User: Which surface of the target does this antibody Fv cover? The target is a PBSX phage terminase small subunit-like N-terminal domain-containing protein from Paenibacillaceae.

Target sequence: MPRDRSTNRSAALKLWLKSGREMKLTEIADVLGTIASLIRKWKFVDKWDEIPLKRPRGAPGTTSDLSSIGTS

Starting design: VH: EVQLLESGGGLVQPGGSLRLSCAASGFTISKHTMAWVRQAPGKGLEWVSRILAMIDVTHYADSVKGRFTISRDNSKNTLYLQMNSLRAEDTAVYYCAGPTPYYYGGRRSVSVAGLGHWGQGTLVTVSS VL: DIQMTQSPSSLSASVGDRVTITCRASQSVYDYLAWYQQKPGKAPKLLIYKASNLHTGVPSRFSGSGSGTEFSLTISGLQPDDFATYYCQQSQFNGSTFGQGTKVEIK

Predicted starting complex, target first:
Amino acid sequence: MPRDRSTNRSAALKLWLKSGREMKLTEIADVLGTIASLIRKWKFVDKWDEIPLKRPRGAPGTTSDLSSIGTS
Amino acid sequence: EVQLLESGGGLVQPGGSLRLSCAASGFTISKHTMAWVRQAPGKGLEWVSRILAMIDVTHYADSVKGRFTISRDNSKNTLYLQMNSLRAEDTAVYYCAGPTPYYYGGRRSVSVAGLGHWGQGTLVTVSS
Amino acid sequence: DIQMTQSPSSLSASVGDRVTITCRASQSVYDYLAWYQQKPGKAPKLLIYKASNLHTGVPSRFSGSGSGTEFSLTISGLQPDDFATYYCQQSQFNGSTFGQGTKVEIK
């Protein structure tokens, strides 16, 4: 099912964003039970470094709620 | 000093429902992958379900998919297993389990491929 | 589902023996494999995580090896406390499975 692969891929991004972009790709792979090379490929293809930083502190909606990114 | 304490087991008829709870102390369950593992009398261990560290991604064994739901209430530091449409083959001791604490962002980390903390288990009996 | 097959299902051994338990996966699990010990009426205890890493407090006579599809747990110099049932467990993104267990009994 295509859904299983996309769920895995979105979970990787959720983890990275929830960590404040500080998790190493090997750590993400360990949480997901997969290999770091796959996480690295997803980071490159999905352009994780181009996702805007979280909004300035104090603005409505600046809390680190990742539900909107990985709604499944 | 980590403790996991299951509750909510008991006797239920086929087709019935139960909700198991696992109260955690000594660590924050929202930061760890948590699992339910069961063991039927005289049988081996069977992984049932898990919820991933930090995110609410859930997984289920095929034998329980569509009938069981794992969830957590972070304000109560408590993990749940809602069990619906129970069958005789669901009779087992149910364990709540979590990894040796996993940290990121400059703190010590350990592999999540291993359940280092277990509760004592709670017995669910599904019988007419 | 990834199937995990342990062998043997049971064995008899004496204190001081070297025993090896194997675990085979139906497809590669890389090194996402753990070993547990369980005694009757007790919750399992983690021995080895990520194929070969000894969990804190576990005696050094326990060791794990392997990767991919074939893994081993070795107990060097079996002690009375080691008579128990042992399980392997794989963990991958979509789920996890245990082997069926290996009972180690006193000869």

Advisor: It covers neighbouring helices and the loops beside them. Numbering runs sequentially along each chain, not by an antibody scheme. Heavy-chain M54 and I55 lie against the target helix carrying A11, K14, L15 and K18, while the light-chain loops meet the target from A29 to I35 and around N8. All structures and binding outcomes here are computed, not measured.

User: The first mutant combines heavy-chain Y104->L with light-chain Y32->L and F93->Y. Y104 has no steady contact. Y32 hydrogen-bonds to target D30 and the backbone of A29 and T34, and F93 rests on target T7, N8, A11 and L32. How does it fare?

Advisor: It ranks worse than the start, which remains the current lead. The pose shifts, light-chain L32 only packs against target T34 and I35, and Y93 keeps just N8. Leucine cannot replace tyrosine's side-chain hydrogen bonds, which may explain part of the loss.

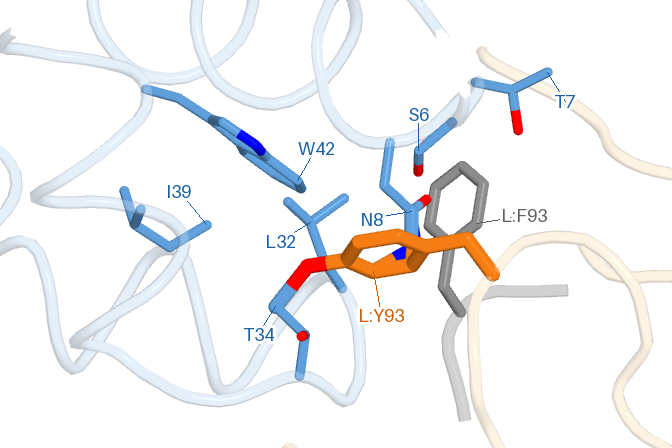
Light-chain F93->Y near target T7, N8 and L32, with the old side chain gray, the new one orange and target residues blue. Each close-up shows one of several predicted models, with close polar atoms joined by dashes; the text goes by what most predictions agree on, which may be fewer bonds.

User: What about heavy-chain L52->I with light-chain K50->L and F93->Q? L52 grazes target V31 and L32, K50 forms a salt bridge with target D30, and F93 lies by target N8.

Advisor: This one underperforms in silico. In a shifted pose, I52 packs on target V31, and Q93 hydrogen-bonds to target N8 and the G33 backbone. Leucine cannot pair with D30's charge, so the lost salt bridge is a plausible cost.

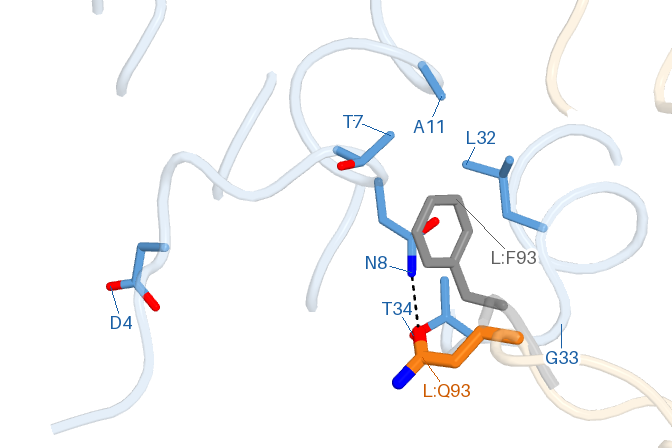
Light-chain F93->Q beside target N8, L32 and G33.

User: Take heavy-chain I55->P and Y104->L with light-chain Y32->Q. I55 packs against target A11, K14 and L15, Y104 is free, and Y32 holds the target from A29 to T34.

Advisor: The mutant is expected to be a far weaker binder. No reliable pose emerges, so there are no new contacts to read. Disturbing two separate contact patches at once may be too much.

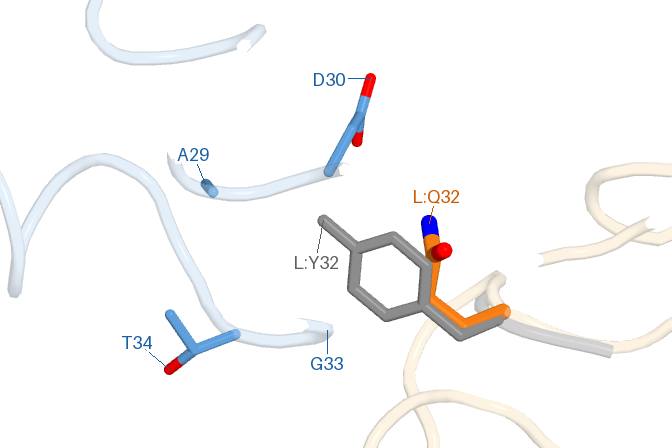
Light-chain Y32->Q overlaid on the lead's pose, near target A29, D30, G33 and T34.

User: And heavy-chain I55->F with V57->Q? I55 sits on that same helix, and V57 brushes target A11.

Advisor: It ranks far worse, with no dependable pose. A rigid aromatic ring may not fit where isoleucine does, though the glutamine could also contribute.

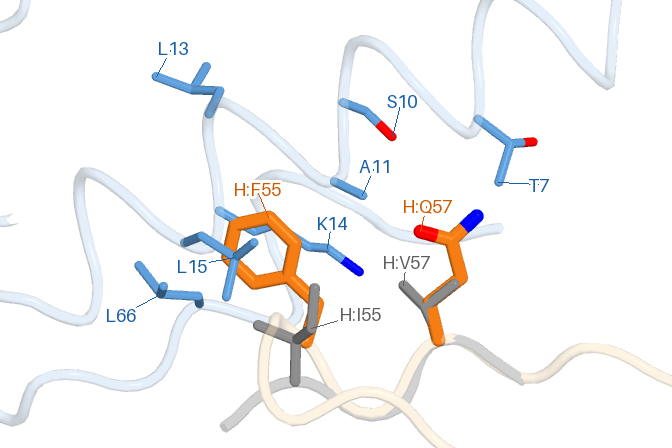
Heavy-chain I55->F and V57->Q overlaid on the lead's pose, near target A11, K14 and L15.

User: Suppose heavy-chain I55->L comes with Y102->H and S109->K. Beyond I55's helix contacts, S109 skims target E27, and Y102 touches nothing steadily.

Advisor: That underperforms in silico. L55 keeps target A11, K14 and L15, while H102 and K109 find no steady partner. The contacts do not explain the drop.

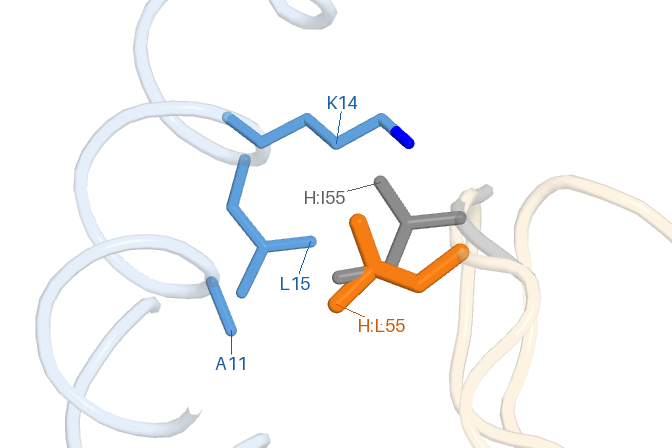
Heavy-chain I55->L against target A11, K14 and L15.

User: How do heavy-chain Y102->T and Y104->F do with light-chain Y32->S? Only Y32 has steady contacts, around target D30 and T34.

Advisor: They rank worse. S32 hydrogen-bonds only to the target G33 backbone, the pose moves, and light-chain K50 loses its bridge to target D30. Serine is probably too short to span the loop as tyrosine does.

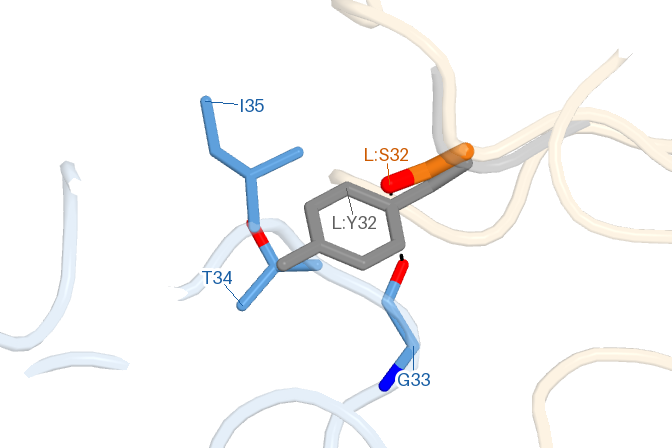
Light-chain Y32->S near target G33, T34 and I35, with the old binder overlaid on the new pose.

User: Consider heavy-chain T33->I with light-chain Y32->I and N94->I. T33 lightly touches target V31, N94 lightly touches target D4, and Y32 bonds to the A29 to T34 stretch.

Advisor: A weaker binder is expected, and its pose is uncertain. All three swaps remove hydrogen-bonding groups, and Y32 has the most contacts to lose.

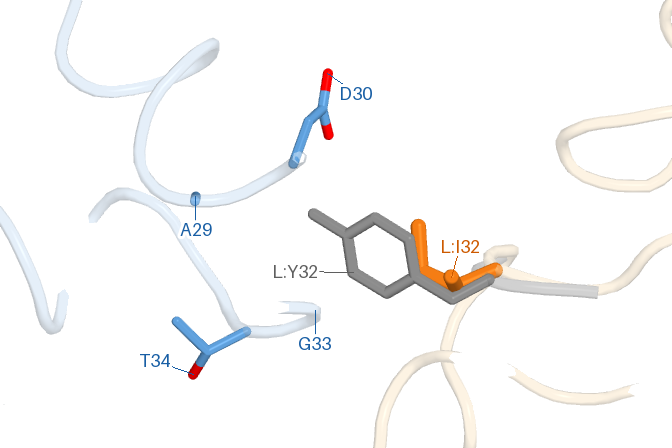
Light-chain Y32->I overlaid on the lead's pose, near target A29, D30, G33 and T34.

User: What of heavy-chain Y104->R with light-chain K50->R and F93->G? Y104 is unengaged, K50 pairs with target D30, and F93 packs around target N8 and bonds to the L32 backbone.

Advisor: This mutant outperforms the start in silico and becomes the current lead, carrying all three swaps forward. R50 keeps the D30 salt bridge, R104 just reaches target T26 and D30, and G93 makes a backbone hydrogen bond with target G33. Light-chain Y32 gives up its bond to D30. Extra positive charge near that acid may help, as may glycine's flexibility, but their effects cannot be separated.

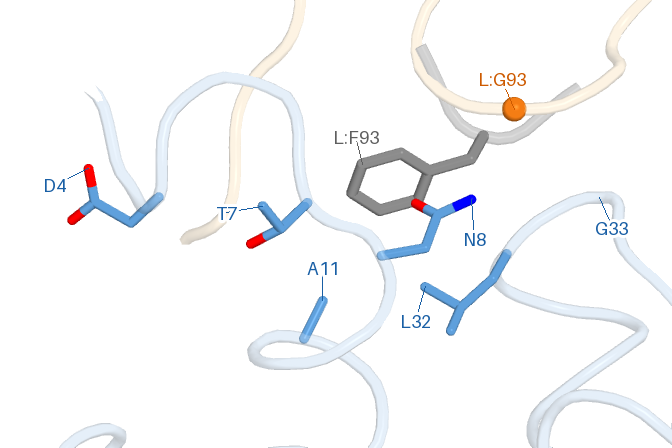
Light-chain F93->G near target N8, L32 and G33.

User: From there, try heavy-chain V57->A with light-chain Y32->R and G93->I. V57 now packs on target A11, Y32 bonds to the target backbone at A29 and T34, and G93 does so at G33.

Advisor: It ranks far worse than the current lead. A57 loses its contact and I93 moves to target L32. R32 bridges to target D30, but light-chain R50 loses its own bridge, so the new arginine seems to displace an interaction rather than add one.

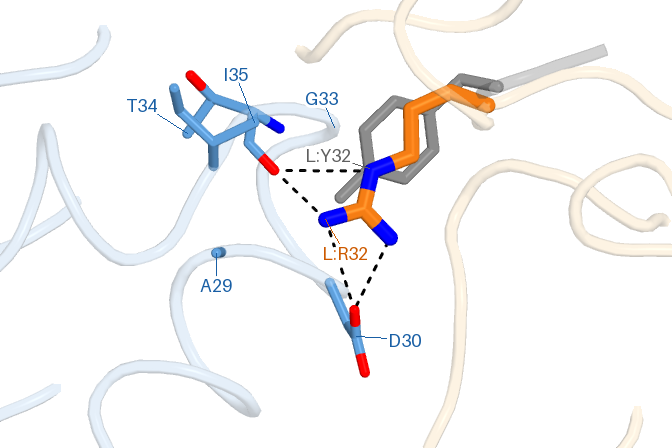
Light-chain Y32->R beside target D30, G33 and T34.

User: What happens with heavy-chain I55->F, V57->I and S111->D? I55 touches target A11, K14, L15 and K18, V57 touches A11, and S111 grazes D30.

Advisor: It underperforms by a wide margin in silico, without a trustworthy pose. Phenylalanine may again crowd the helix, and the aspartate could be repelled by target D30.

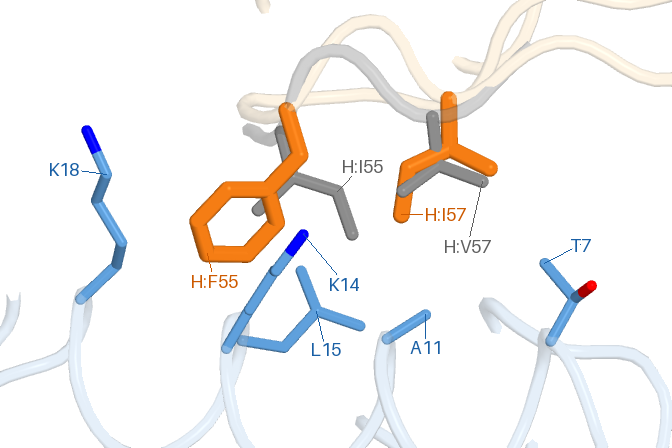
Heavy-chain I55->F and V57->I near target A11, K14, L15 and K18.

User: And heavy-chain L52->M with light-chain Y30->R and Y32->H? L52 skims target V31 and L32, Y30 rests on target I35, and Y32 covers target G33 and T34.

Advisor: The result is expected to be a much weaker binder, and it cannot be placed reliably. Losing both tyrosines probably strips away much of the packing on that target loop.

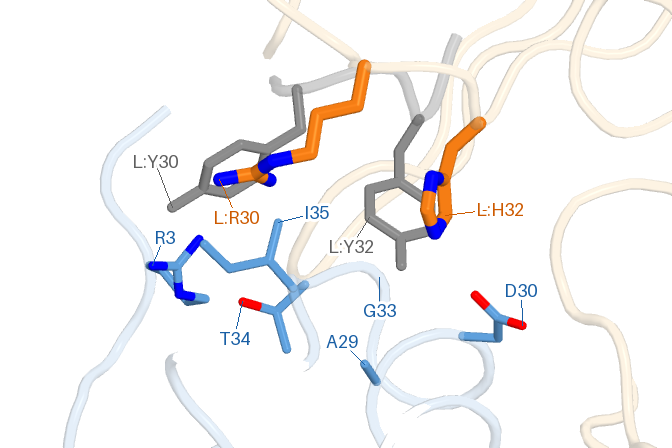
Light-chain Y32->H and Y30->R near target D30, G33, T34 and I35.

User: How about light-chain Y30->S and Q92->Y? Y30 packs against target I35, and Q92 has slight contact with target G33.

Advisor: The pair ranks worse. S30 hardly reaches I35, and Y92 only brushes G33 and T34. The new ring apparently does not make up for the lost hydrophobic contact.

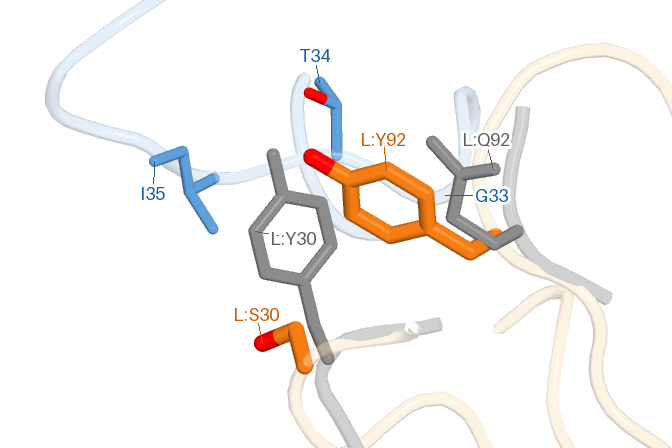
Light-chain Y30->S and Q92->Y beside target G33, T34 and I35.

User: Take heavy-chain I55->Q with light-chain S91->T. I55 lies along the target helix from A11 to K18, and S91 grazes target G33.

Advisor: This ranks far worse, and no credible pose forms. A polar amide probably suits the nonpolar patch at target A11 and L15 poorly, although the threonine's role is unresolved.

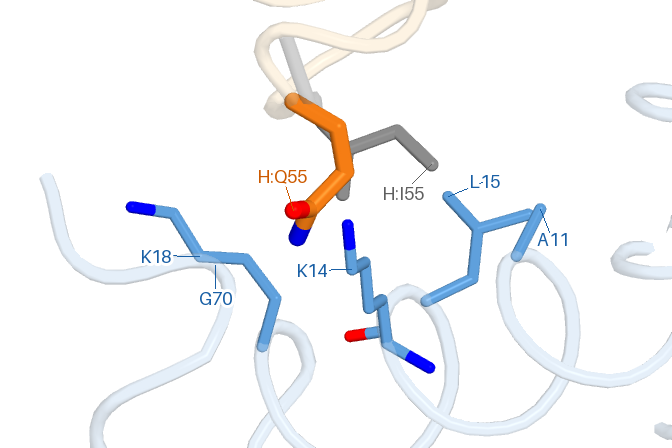
Heavy-chain I55->Q overlaid on the lead's pose, near target A11, K14, L15 and K18.

User: What do light-chain S91->R and G93->D do? Both old residues meet target G33, S91 faintly and G93 through a backbone bond.

Advisor: They underperform in silico. D93 adds hydrogen bonds to target N8 and the L32 backbone, but R91 makes only glancing contacts, and heavy-chain V112 loses its backbone bond to target D30. The added bulk and charge may unsettle the fit despite the new bonds.

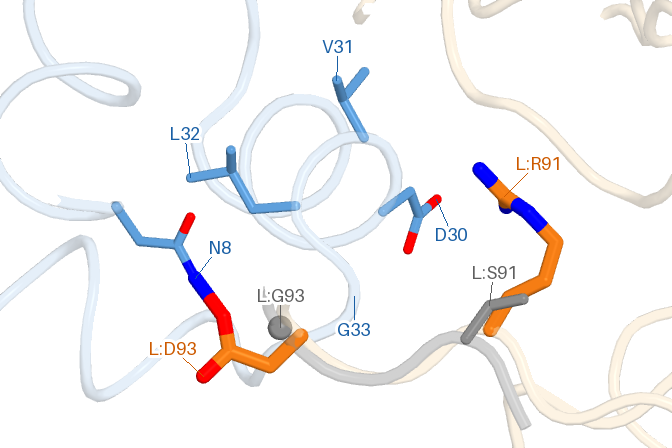
Light-chain G93->D and S91->R near target N8, D30, L32 and G33.

User: Consider heavy-chain V110->P and S111->T with light-chain Q92->F. All touch the target lightly: V110 at D30 and V31, S111 at D30, and Q92 at G33.

Advisor: This mutant is expected to be a stronger binder, and it becomes the current lead with all three swaps. P110 packs against target V31 and F92 against G33 and T34, while T111 still only skims D30. Firmer nonpolar contact is a likely reason, and proline may also stiffen CDR-H3.

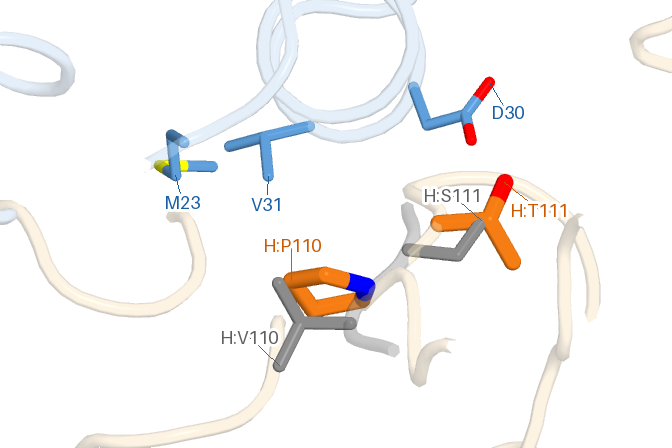
Heavy-chain V110->P and S111->T near target M23, D30 and V31.

User: What about heavy-chain P99->G and R108->S? P99 has no steady contact, and R108 just reaches target E27.

Advisor: They rank better, and both join the current lead. Neither new residue gains a contact, though heavy-chain S109 now packs on target E27, while heavy-chain R104 leaves target T26 and light-chain F92 leaves G33. The contacts give no clear explanation, but the loop may settle more easily.

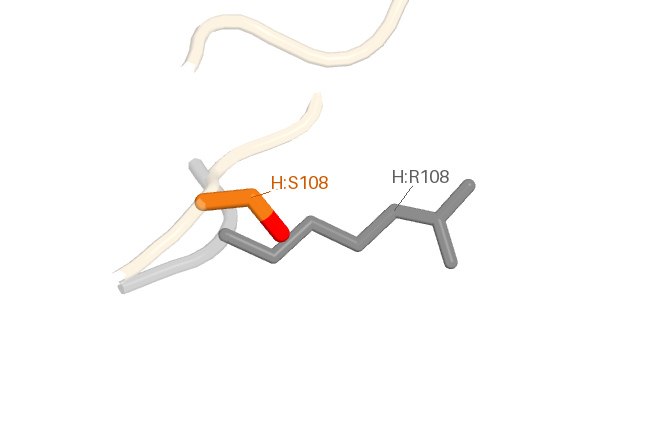
Heavy-chain R108->S, with no target residue close enough to draw.

User: And heavy-chain L52->I with R107->K? L52 now packs on target V31 and L32. R107 forms a salt bridge with target E27 and lies against the like-charged K24.

Advisor: That underperforms in silico. K107 keeps the bridge but leaves K24, and I52 keeps only V31. Heavy-chain S109 loses its packing on target D30, and V112 its backbone bond there. Even these conservative swaps seem to loosen the fit.

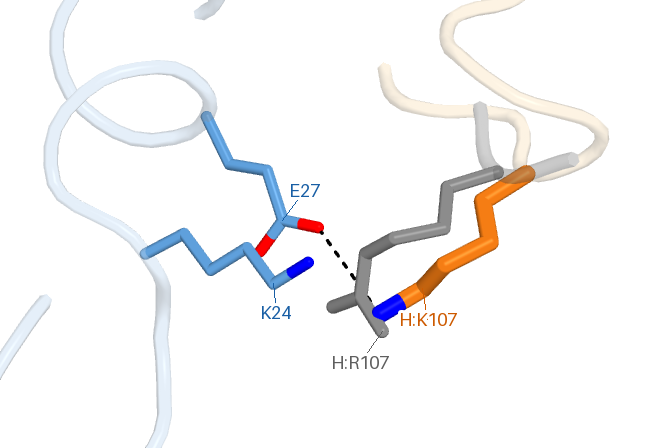
Heavy-chain R107->K near target K24 and E27, with the old binder overlaid on the new pose.

User: How do heavy-chain V57->L and R104->Y fare with light-chain Y32->N? V57 brushes target N8 and A11, R104 now bridges to target D30, and Y32 bonds to the backbone of target A29 and T34.

Advisor: They rank far worse. L57 packs on target T7 and Y104 hydrogen-bonds to E27, but N32 has no steady contact. Heavy-chain Y102 and V112 also lose contacts with D30. Giving up both the salt bridge and the tyrosine's hold is the likely cause.

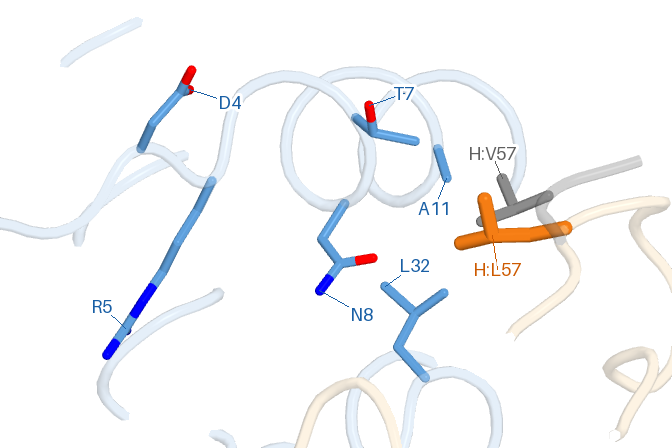
Heavy-chain V57->L near target T7, N8 and A11.

User: Which design comes out best, and what does this target want from a binder?

Advisor: The best carries heavy-chain P99->G, Y104->R, R108->S, V110->P and S111->T, plus light-chain K50->R, Q92->F and F93->G. It ranks far better than the start, with a confidently predicted interface.

Final design: VH: EVQLLESGGGLVQPGGSLRLSCAASGFTISKHTMAWVRQAPGKGLEWVSRILAMIDVTHYADSVKGRFTISRDNSKNTLYLQMNSLRAEDTAVYYCAGGTPYYRGGRSSPTVAGLGHWGQGTLVTVSS VL: DIQMTQSPSSLSASVGDRVTITCRASQSVYDYLAWYQQKPGKAPKLLIYRASNLHTGVPSRFSGSGSGTEFSLTISGLQPDDFATYYCQQSFGNGSTFGQGTKVEIK

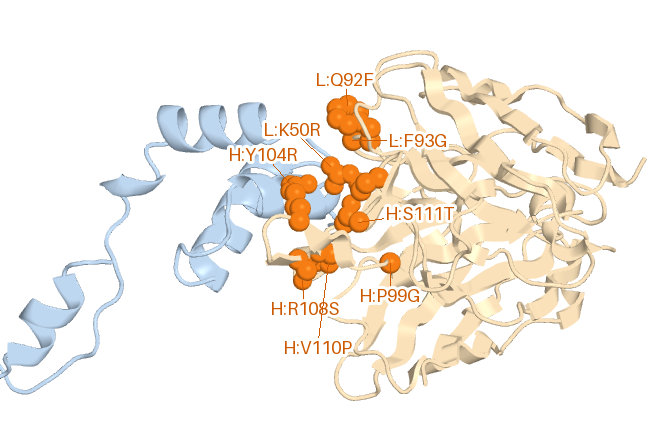
The whole final complex, with the target pale blue, the binder pale orange and side chains that differ from the start as orange spheres.

The predictions favor positive charge facing the target's acids: light-chain R50 and heavy-chain R104 at D30, and heavy-chain R107 at E27. Heavy-chain S109 and the V112 backbone add hydrogen bonds to D30.

They also favor well-fitted nonpolar side chains, with heavy-chain I55 and M54 around target L15, and heavy-chain L52 and P110 on target V31. The target loop from G33 to I35 suits aromatic light-chain Y30, Y32 and F92, with G93 bonding backbone to backbone and N94 nearby bonding to target N8.

The predictions argue against replacing light-chain Y32 or heavy-chain I55, since every mutant that does so ranks worse. They also discourage removing positive charge near target D30, adding an acid beside it, or crowding light-chain positions 91 and 93. Every swap comes with others, so these preferences are inferences from combinations.